User: My target is the YcgL domain-containing protein EDC23_2505 from Thiohalophilus, possibly just one domain of it, and my binder is a nanobody.

Target: MNAVSCYVYRSRRKPGTYVYLPVENDWSDVPEHIQQILGETEQFLELALTPERQLALCTGADVIAAIQEQGFYLQMPPGDKSVTSL

Starting design: QVQLQESGGGLVQPGGSLRLSCAASGGTINGGFYSWVRQAPGEGREWVSSIKGRTGRTFYADSVKGRFTIARDNVKNTLYLLMDSLKSDDTAVYYCAKTFSPGSLSDFAHWGQGTQVTVSS

Computed backbone of the complex, before any changes:
């Protein structure tokens, strides 16, 4: 049993863009240039995450791996690379 | 992927001290959380301490506060657990790993062999 609480924020400026954080409202691992591009965000939901969880564009394993590697997970709309390309 | 290897365990008397090391390779200590977790014989894993790799903020289980110190050395790419005032209850295999958050015991972290700490008179 390995579900973890994950806090999902959506960007007002870039619709369809979400940031997943392991600690509520802790943006300290998110690079400043990414935060500037996202603009204002709002908490969209709190998610109980397991590796097997199926999400719209990825799996729980994908989110967990990113958070363990860098401290956050950034989900862009399909084909949009504007935030990660900068 | 950063890979982590524990060392520094041993046999120590109650009241003694040890320093455990967690050497990183294949990458640098950076974002996310890095944790020490222990497992005593016949028991489940117990979270001990975490450090946030980017900021250095530290977190401790109540059972070790004031006795244990987690630290990082970015030059040596190594994490440490400095253990003072050791008690028999601290006897366990100690593991370091990247974890999701402080206090997380996720099975999907990669665990090594660990390093044995034995506190015995």
């Amino acid at each position: 049993m390995n579900a973890v609480s994950c806090y999902v924020y959506r960007s007002r400026r870039k619709p369809g863009t979400y940031v997943y954080l392991p600690v509520e409202n802790d943006w300290s691992d998110v690079p400043e240039h990414i935060q500037q591009i996202l603009g204002e965000t709002e908490q969209f939901l709190e998610l109980a995450l397991t590796p097997e969880r199926q999400l719209a564009l990825c799996t729980g394993a994908d989110v967990i791996a990113a958070i363990q590697e860098q401290g956050f997970y950034l989900q862009m709309p399909p084909g949009d690379k504007s935030v990660t390309s900068l | 992927q950063v890979q982590l290897q524990e060392s520094g365990g041993g046999l120590v008397q109650p009241g003694g001290s040890l320093r455990l090391s967690c050497a990183a390779s294949g990458g640098t200590i950076n974002g996310g959380f890095y944790s020490w977790v222990r497992q005593a014989p016949g028991e489940g894993r117990e979270w001990v301490s975490s450090i946030k790799g980017r900021t250095g903020r530290t977190f401790y289980a109540d059972s070790v506060k004031g006795r244990f110190t987690i630290a990082r050395d970015n030059v040596k790419n190594t994490l440490y657990l400095l253990m003072d005032s050791l008690k028999s209850d601290d006897t366990a295999v100690y593991y370091c790993a990247k974890t999701f958050s402080p206090g997380s015991l996720s099975d999907f972290a990669h665990w090594g062999q660990g390093t044995q700490v034995t506190v015995s008179s």

How does it sit on the target?

Reply: The predictions give it no reliable placement. All structures and binding effects here are computed, not measured. Residues are numbered sequentially along each chain, without an antibody scheme.

User: The first round is K to N at position 52, in CDR2. Should I worry about binding?

Reply: Yes, binding is predicted to worsen. A long, positive side chain becomes short and neutral, but neither version settles into a clear pose, so contacts cannot explain the loss. The starting design remains the template, the best so far, on which the next mutation is made.

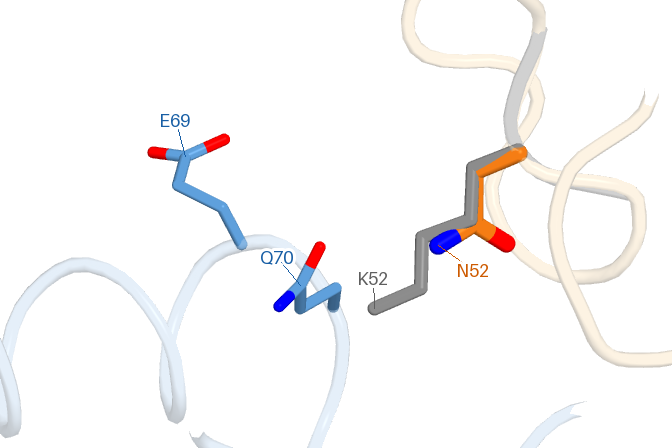
K to N at position 52 near target E69 and Q70, with the old binder overlaid on the new pose (old side chain gray, new orange, target residues blue). Dashes in these pictures mark polar contacts in a single prediction; the text follows the consensus of the predictions, so the two can differ.

User: What is the expected effect of S to Y at position 106, in CDR3?

Reply: It is expected to enhance binding. The nanobody now takes a definite pose, with Y106 against target V4 and I64. The aromatic ring probably covers a hydrophobic patch that serine is too small and polar to use. This becomes the template.

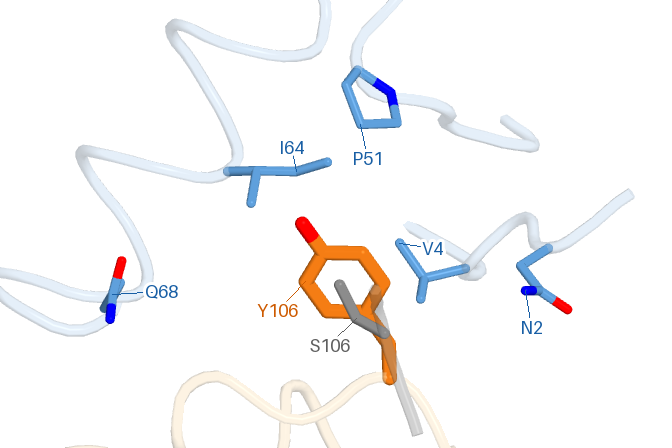
S to Y at position 106, with target N2, V4, P51, I64 and Q68.

User: Does K to D at position 98, with S to Y at position 101, both in CDR3, leave binding intact?

Reply: No, predicted binding is severely impaired. In the template, K98 hydrogen-bonds to the backbone of target Q68, and S101 rests on target P22. The variant has no dependable pose. Aspartate cannot donate lysine's hydrogen bond, and tyrosine may crowd the proline, but their effects cannot be separated.

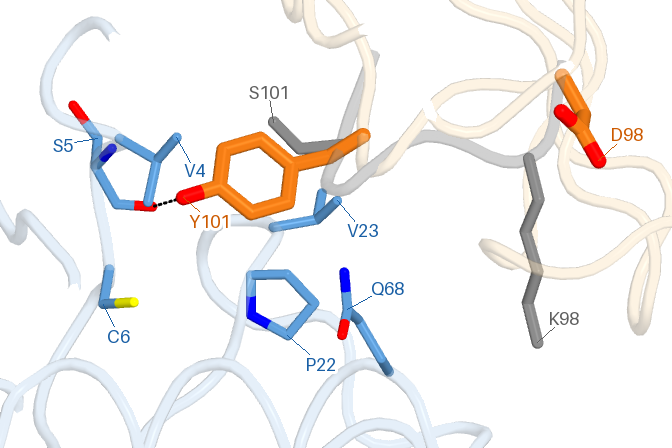
K to D at position 98 and S to Y at position 101, with target residues including P22 and Q68.

User: After F to L at position 108, in CDR3, how does the binder compare with the template?

Reply: It is predicted to bind worse. F108 lies against target I64 and Q68, whereas leucine reaches only Q68. Binder K52 gains a hydrogen bond to target S28, which apparently does not repay the lost hydrophobic contact.

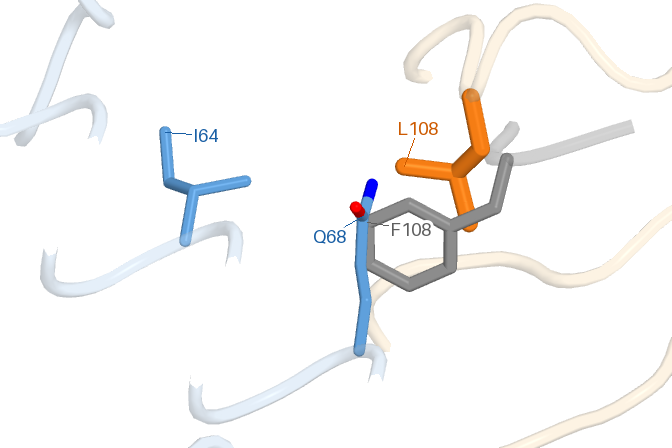
F to L at position 108, beside target I64 and Q68.

User: True or false: N in place of F at position 108 would favor binding.

Reply: False; the prediction is weaker binding. N108 hydrogen-bonds to target Q68, and binder K52 again picks up target S28, but the contact with target I64 is gone. As with leucine, this suggests the ring's reach matters. F108 stays.

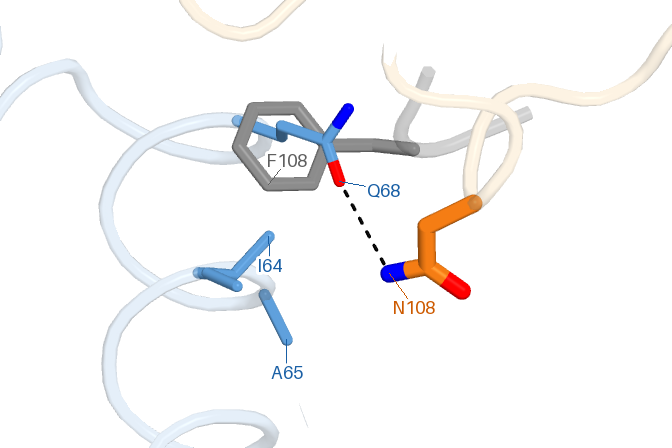
F to N at position 108 near target I64, A65 and Q68, with the old binder overlaid on the new pose.

User: Should I be concerned about F to M at position 100 plus F to Y at position 108, both in CDR3?

Reply: Yes, binding is predicted to worsen sharply. Binder F100 nestles among target V4, P22 and I67, while F108 covers target I64 and Q68. With both changed, no clear pose remains. Flexible methionine may fill the hydrophobic site poorly, or tyrosine's hydroxyl may be hard to accommodate; this round cannot tell which.

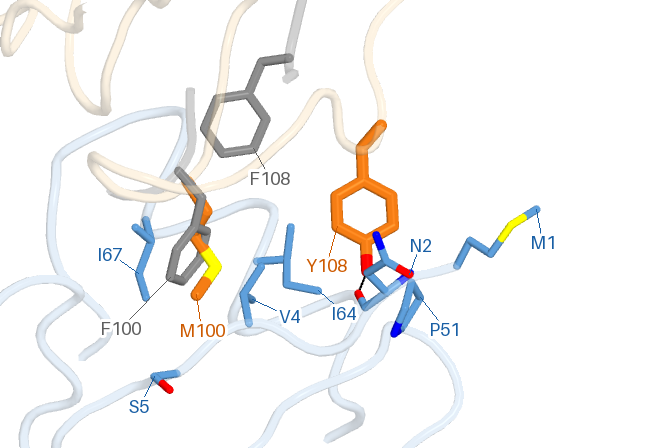
F to M at position 100 and F to Y at position 108, with target residues including V4, I64 and I67.

User: What should I expect from F to T at position 100 with S to I at position 101?

Reply: Expect greatly diminished binding. The template's F100 and S101 both touch target P22, and the variant cannot be placed reliably. Threonine offers much less nonpolar surface than phenylalanine, and isoleucine adds bulk next door. Either could be responsible.

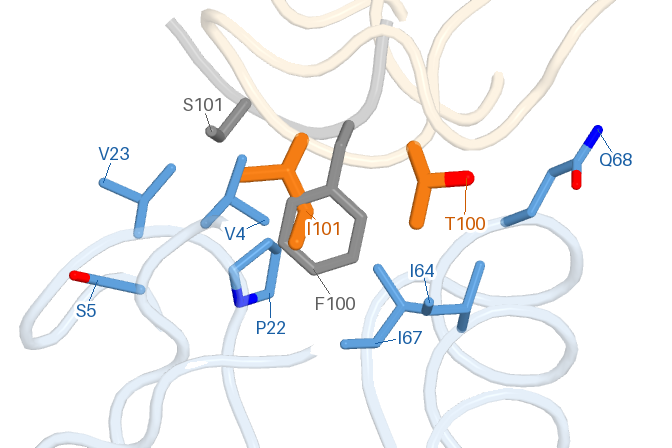
F to T at position 100 and S to I at position 101, with target residues including V4, P22 and I67.

User: Does binding survive F to I at position 33, in CDR1, together with K to Y at position 52?

Reply: Yes, predicted binding is about the same, though the pose differs. In the template, F33 touches target V23, and K52 forms salt bridges with target D26 and D29. Now I33 meets target Q70, while Y52 hydrogen-bonds to the backbone of target D62 and lies against A65, A66 and E69. The new contacts seem to offset the old ones without improving on them, so the template stays.

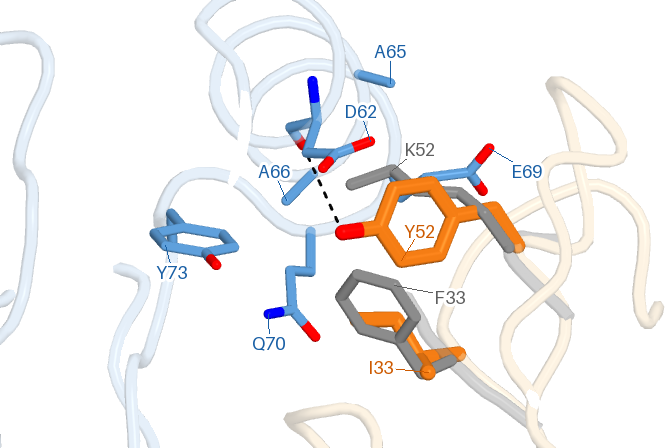
F to I at position 33 and K to Y at position 52 near target D62, A65, A66, E69 and Q70, with the old binder overlaid on the new pose.

User: How does R to H at position 54, in CDR2, compare with the template?

Reply: Its modelled binding is worse. R54 leans on target D29 and forms a salt bridge with it, while histidine makes only a hydrogen bond. Being shorter and mostly neutral, histidine is probably a poorer partner for this acidic loop.

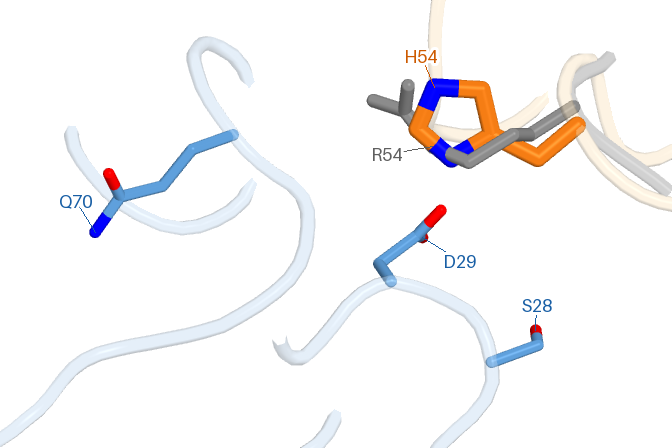
R to H at position 54, with target S28, D29 and Q70.

User: True or false: G to F at position 31 with F to W at position 33, both in CDR1, would favor binding.

Reply: True, according to the predictions. G31 only grazes target D29, whereas F31 lies against target E69 and Q70. W33 keeps the contact with target V23, and binder K52 gains a hydrogen bond to target S28. The added aromatic surface plausibly helps, though neither mutation can be credited alone. Both enter the template.

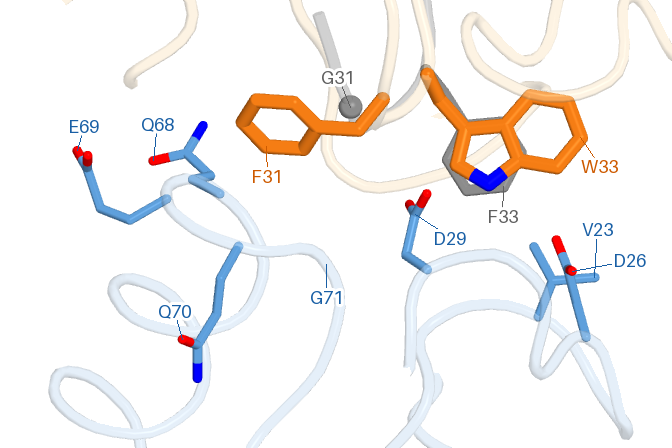
G to F at position 31 and F to W at position 33, with target residues including V23, D29, E69 and Q70.

User: Is T to R at position 55, in CDR2, a reason to worry?

Reply: Yes, predicted binding drops steeply. T55 just brushes target S28, and with arginine the pose becomes uncertain. So slight a contact does not explain the loss. The long side chain may lack room, or be repelled by binder K52 and R54.

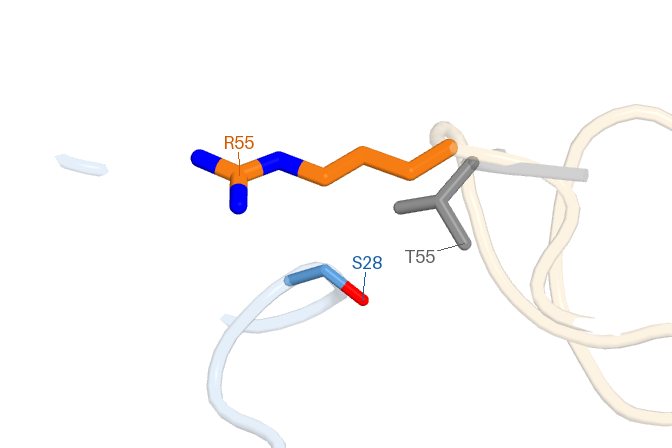
T to R at position 55 near target S28, with the variant overlaid on the template's pose.

User: What is the expected effect of F to L at position 100 with S to D at position 101?

Reply: Binding is expected to be far weaker. In the template, F100 contacts target V4, P22 and I67, and S101 touches P22; the variant finds no convincing pose. Losing the ring or placing a charge beside this nonpolar patch could each hurt.

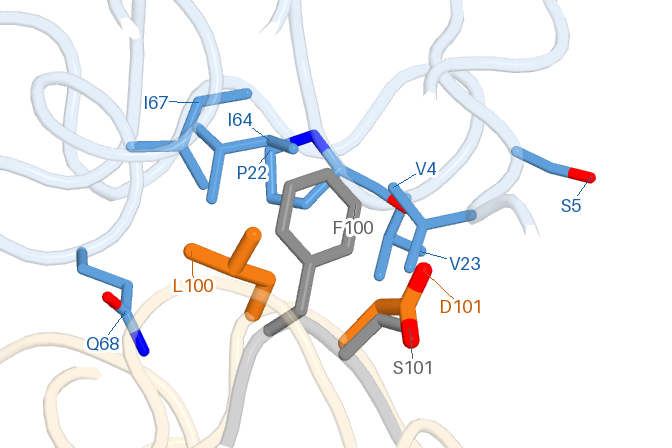
F to L at position 100 and S to D at position 101 near target V4, P22 and I67, with the variant overlaid on the template's pose.

User: Does F to V at position 100, on its own, leave binding intact?

Reply: No, it is predicted to impair binding badly. With F100 no longer spanning target V4, P22 and I67, the nanobody has no reliable placement. This round isolates the position, and since valine is also hydrophobic, size and shape appear to matter.

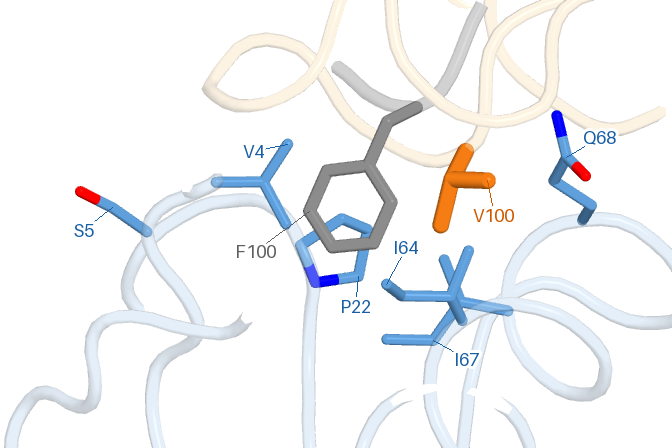
F to V at position 100 near target V4, P22 and I67, with the variant overlaid on the template's pose.

User: Following D to P at position 107, in CDR3, how does the binder compare?

Reply: It is predicted to bind better than the template. Neither residue touches the target consistently, so contacts do not explain the gain. Proline may stiffen the loop between binder Y106 and F108, or removing a negative charge may help against an acidic target. P107 is carried forward.

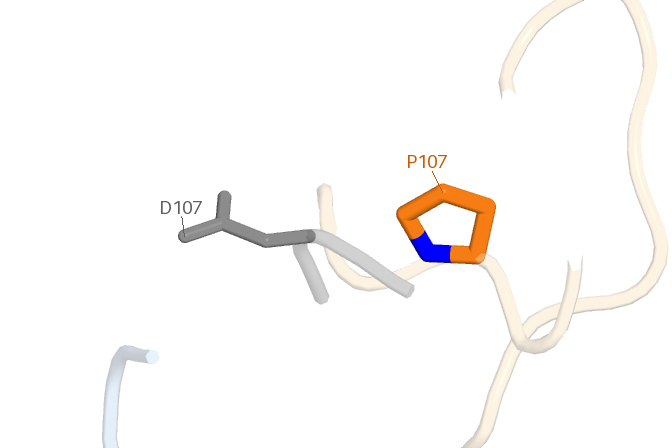
D to P at position 107, with the old binder overlaid on the new pose and no target residue close enough to draw.

User: True or false: G to N at position 32, in CDR1, would favor binding.

Reply: False; computed binding is essentially unaffected. N32 keeps glycine's backbone hydrogen bond to target D29 and adds a bond to the backbone of target I67. However, hydrogen bonds from binder Q1 to target Q68 and from binder K52 to target S28 disappear. The changes may cancel out, and G32 stays.

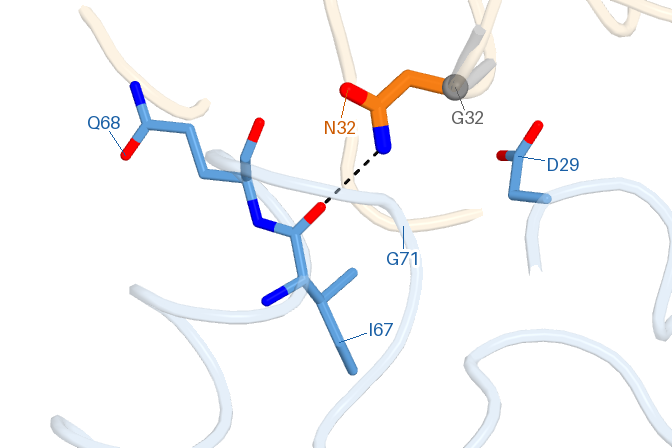
G to N at position 32, with target D29, I67, Q68 and G71.

User: Should I worry about F to N at position 100?

Reply: Yes, binding is predicted to be much worse. In this template, F100 contacts target V4, C6, P22 and I67. Asparagine keeps V4 and P22 and hydrogen-bonds to the backbone of target S5, but loses C6 and I67. Binder P102 also comes away from target V23. As with valine, a smaller side chain seems unable to replace the ring.

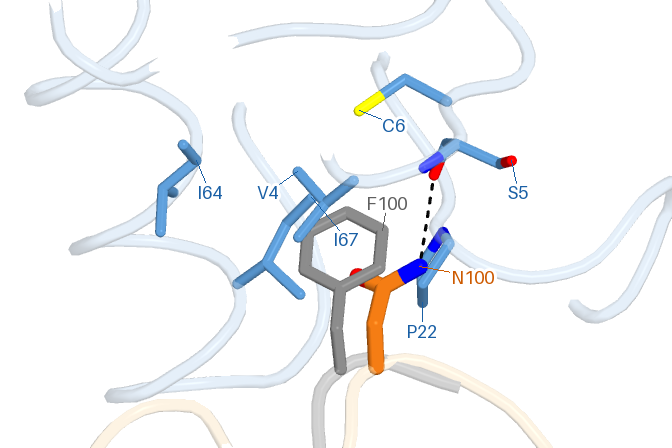
F to N at position 100, with target V4, S5, C6, P22, I64 and I67.

User: Which design comes out best overall?

Reply: The one carrying S to Y at position 106, G to F at position 31, F to W at position 33 and D to P at position 107. Its predicted binding is far better than the starting design's, and its interface is modelled with confidence.

Final design: QVQLQESGGGLVQPGGSLRLSCAASGGTINFGWYSWVRQAPGEGREWVSSIKGRTGRTFYADSVKGRFTIARDNVKNTLYLLMDSLKSDDTAVYYCAKTFSPGSLYPFAHWGQGTQVTVSS

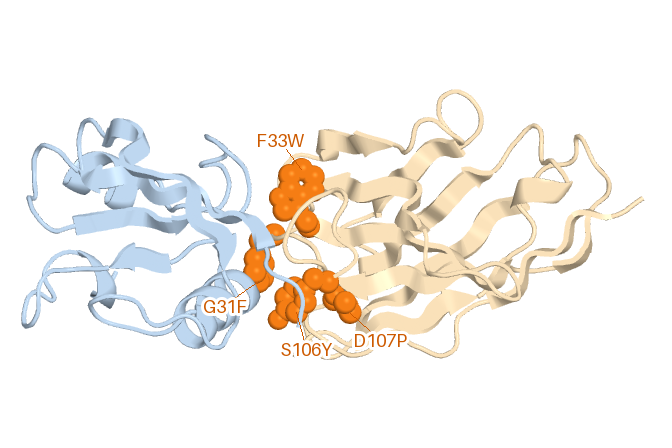
The final complex, with the target pale blue, the binder pale orange and side chains that differ from the start as orange spheres.

User: So what does this target want from a binder?

Reply: The predictions favor aromatic CDR3 side chains on its hydrophobic surface: F100 on target V4, C6, P22 and I67, Y106 on target M1, V4 and I64, and F108 on target I64, I67 and Q68. Proline is favored at binder position 107, apparently indirectly. Binder W33 and P102 cover target V23, and binder F31 rests on target E69 and Q70.

The acidic loop suits positive partners, with binder K52 pairing with target D26 and D29, and binder R54 with D29. Hydrogen bonds link both to target S28, the backbone of binder G32 to target D29, and binder Q1 and K98 to target Q68.

The predictions argue against smaller or polar replacements for binder F100 and F108, even those that add a hydrogen bond, and against asparagine at 52, histidine at 54 and arginine at 55. Keeping K98 and S101 is prudent, although they are only ever changed alongside another mutation.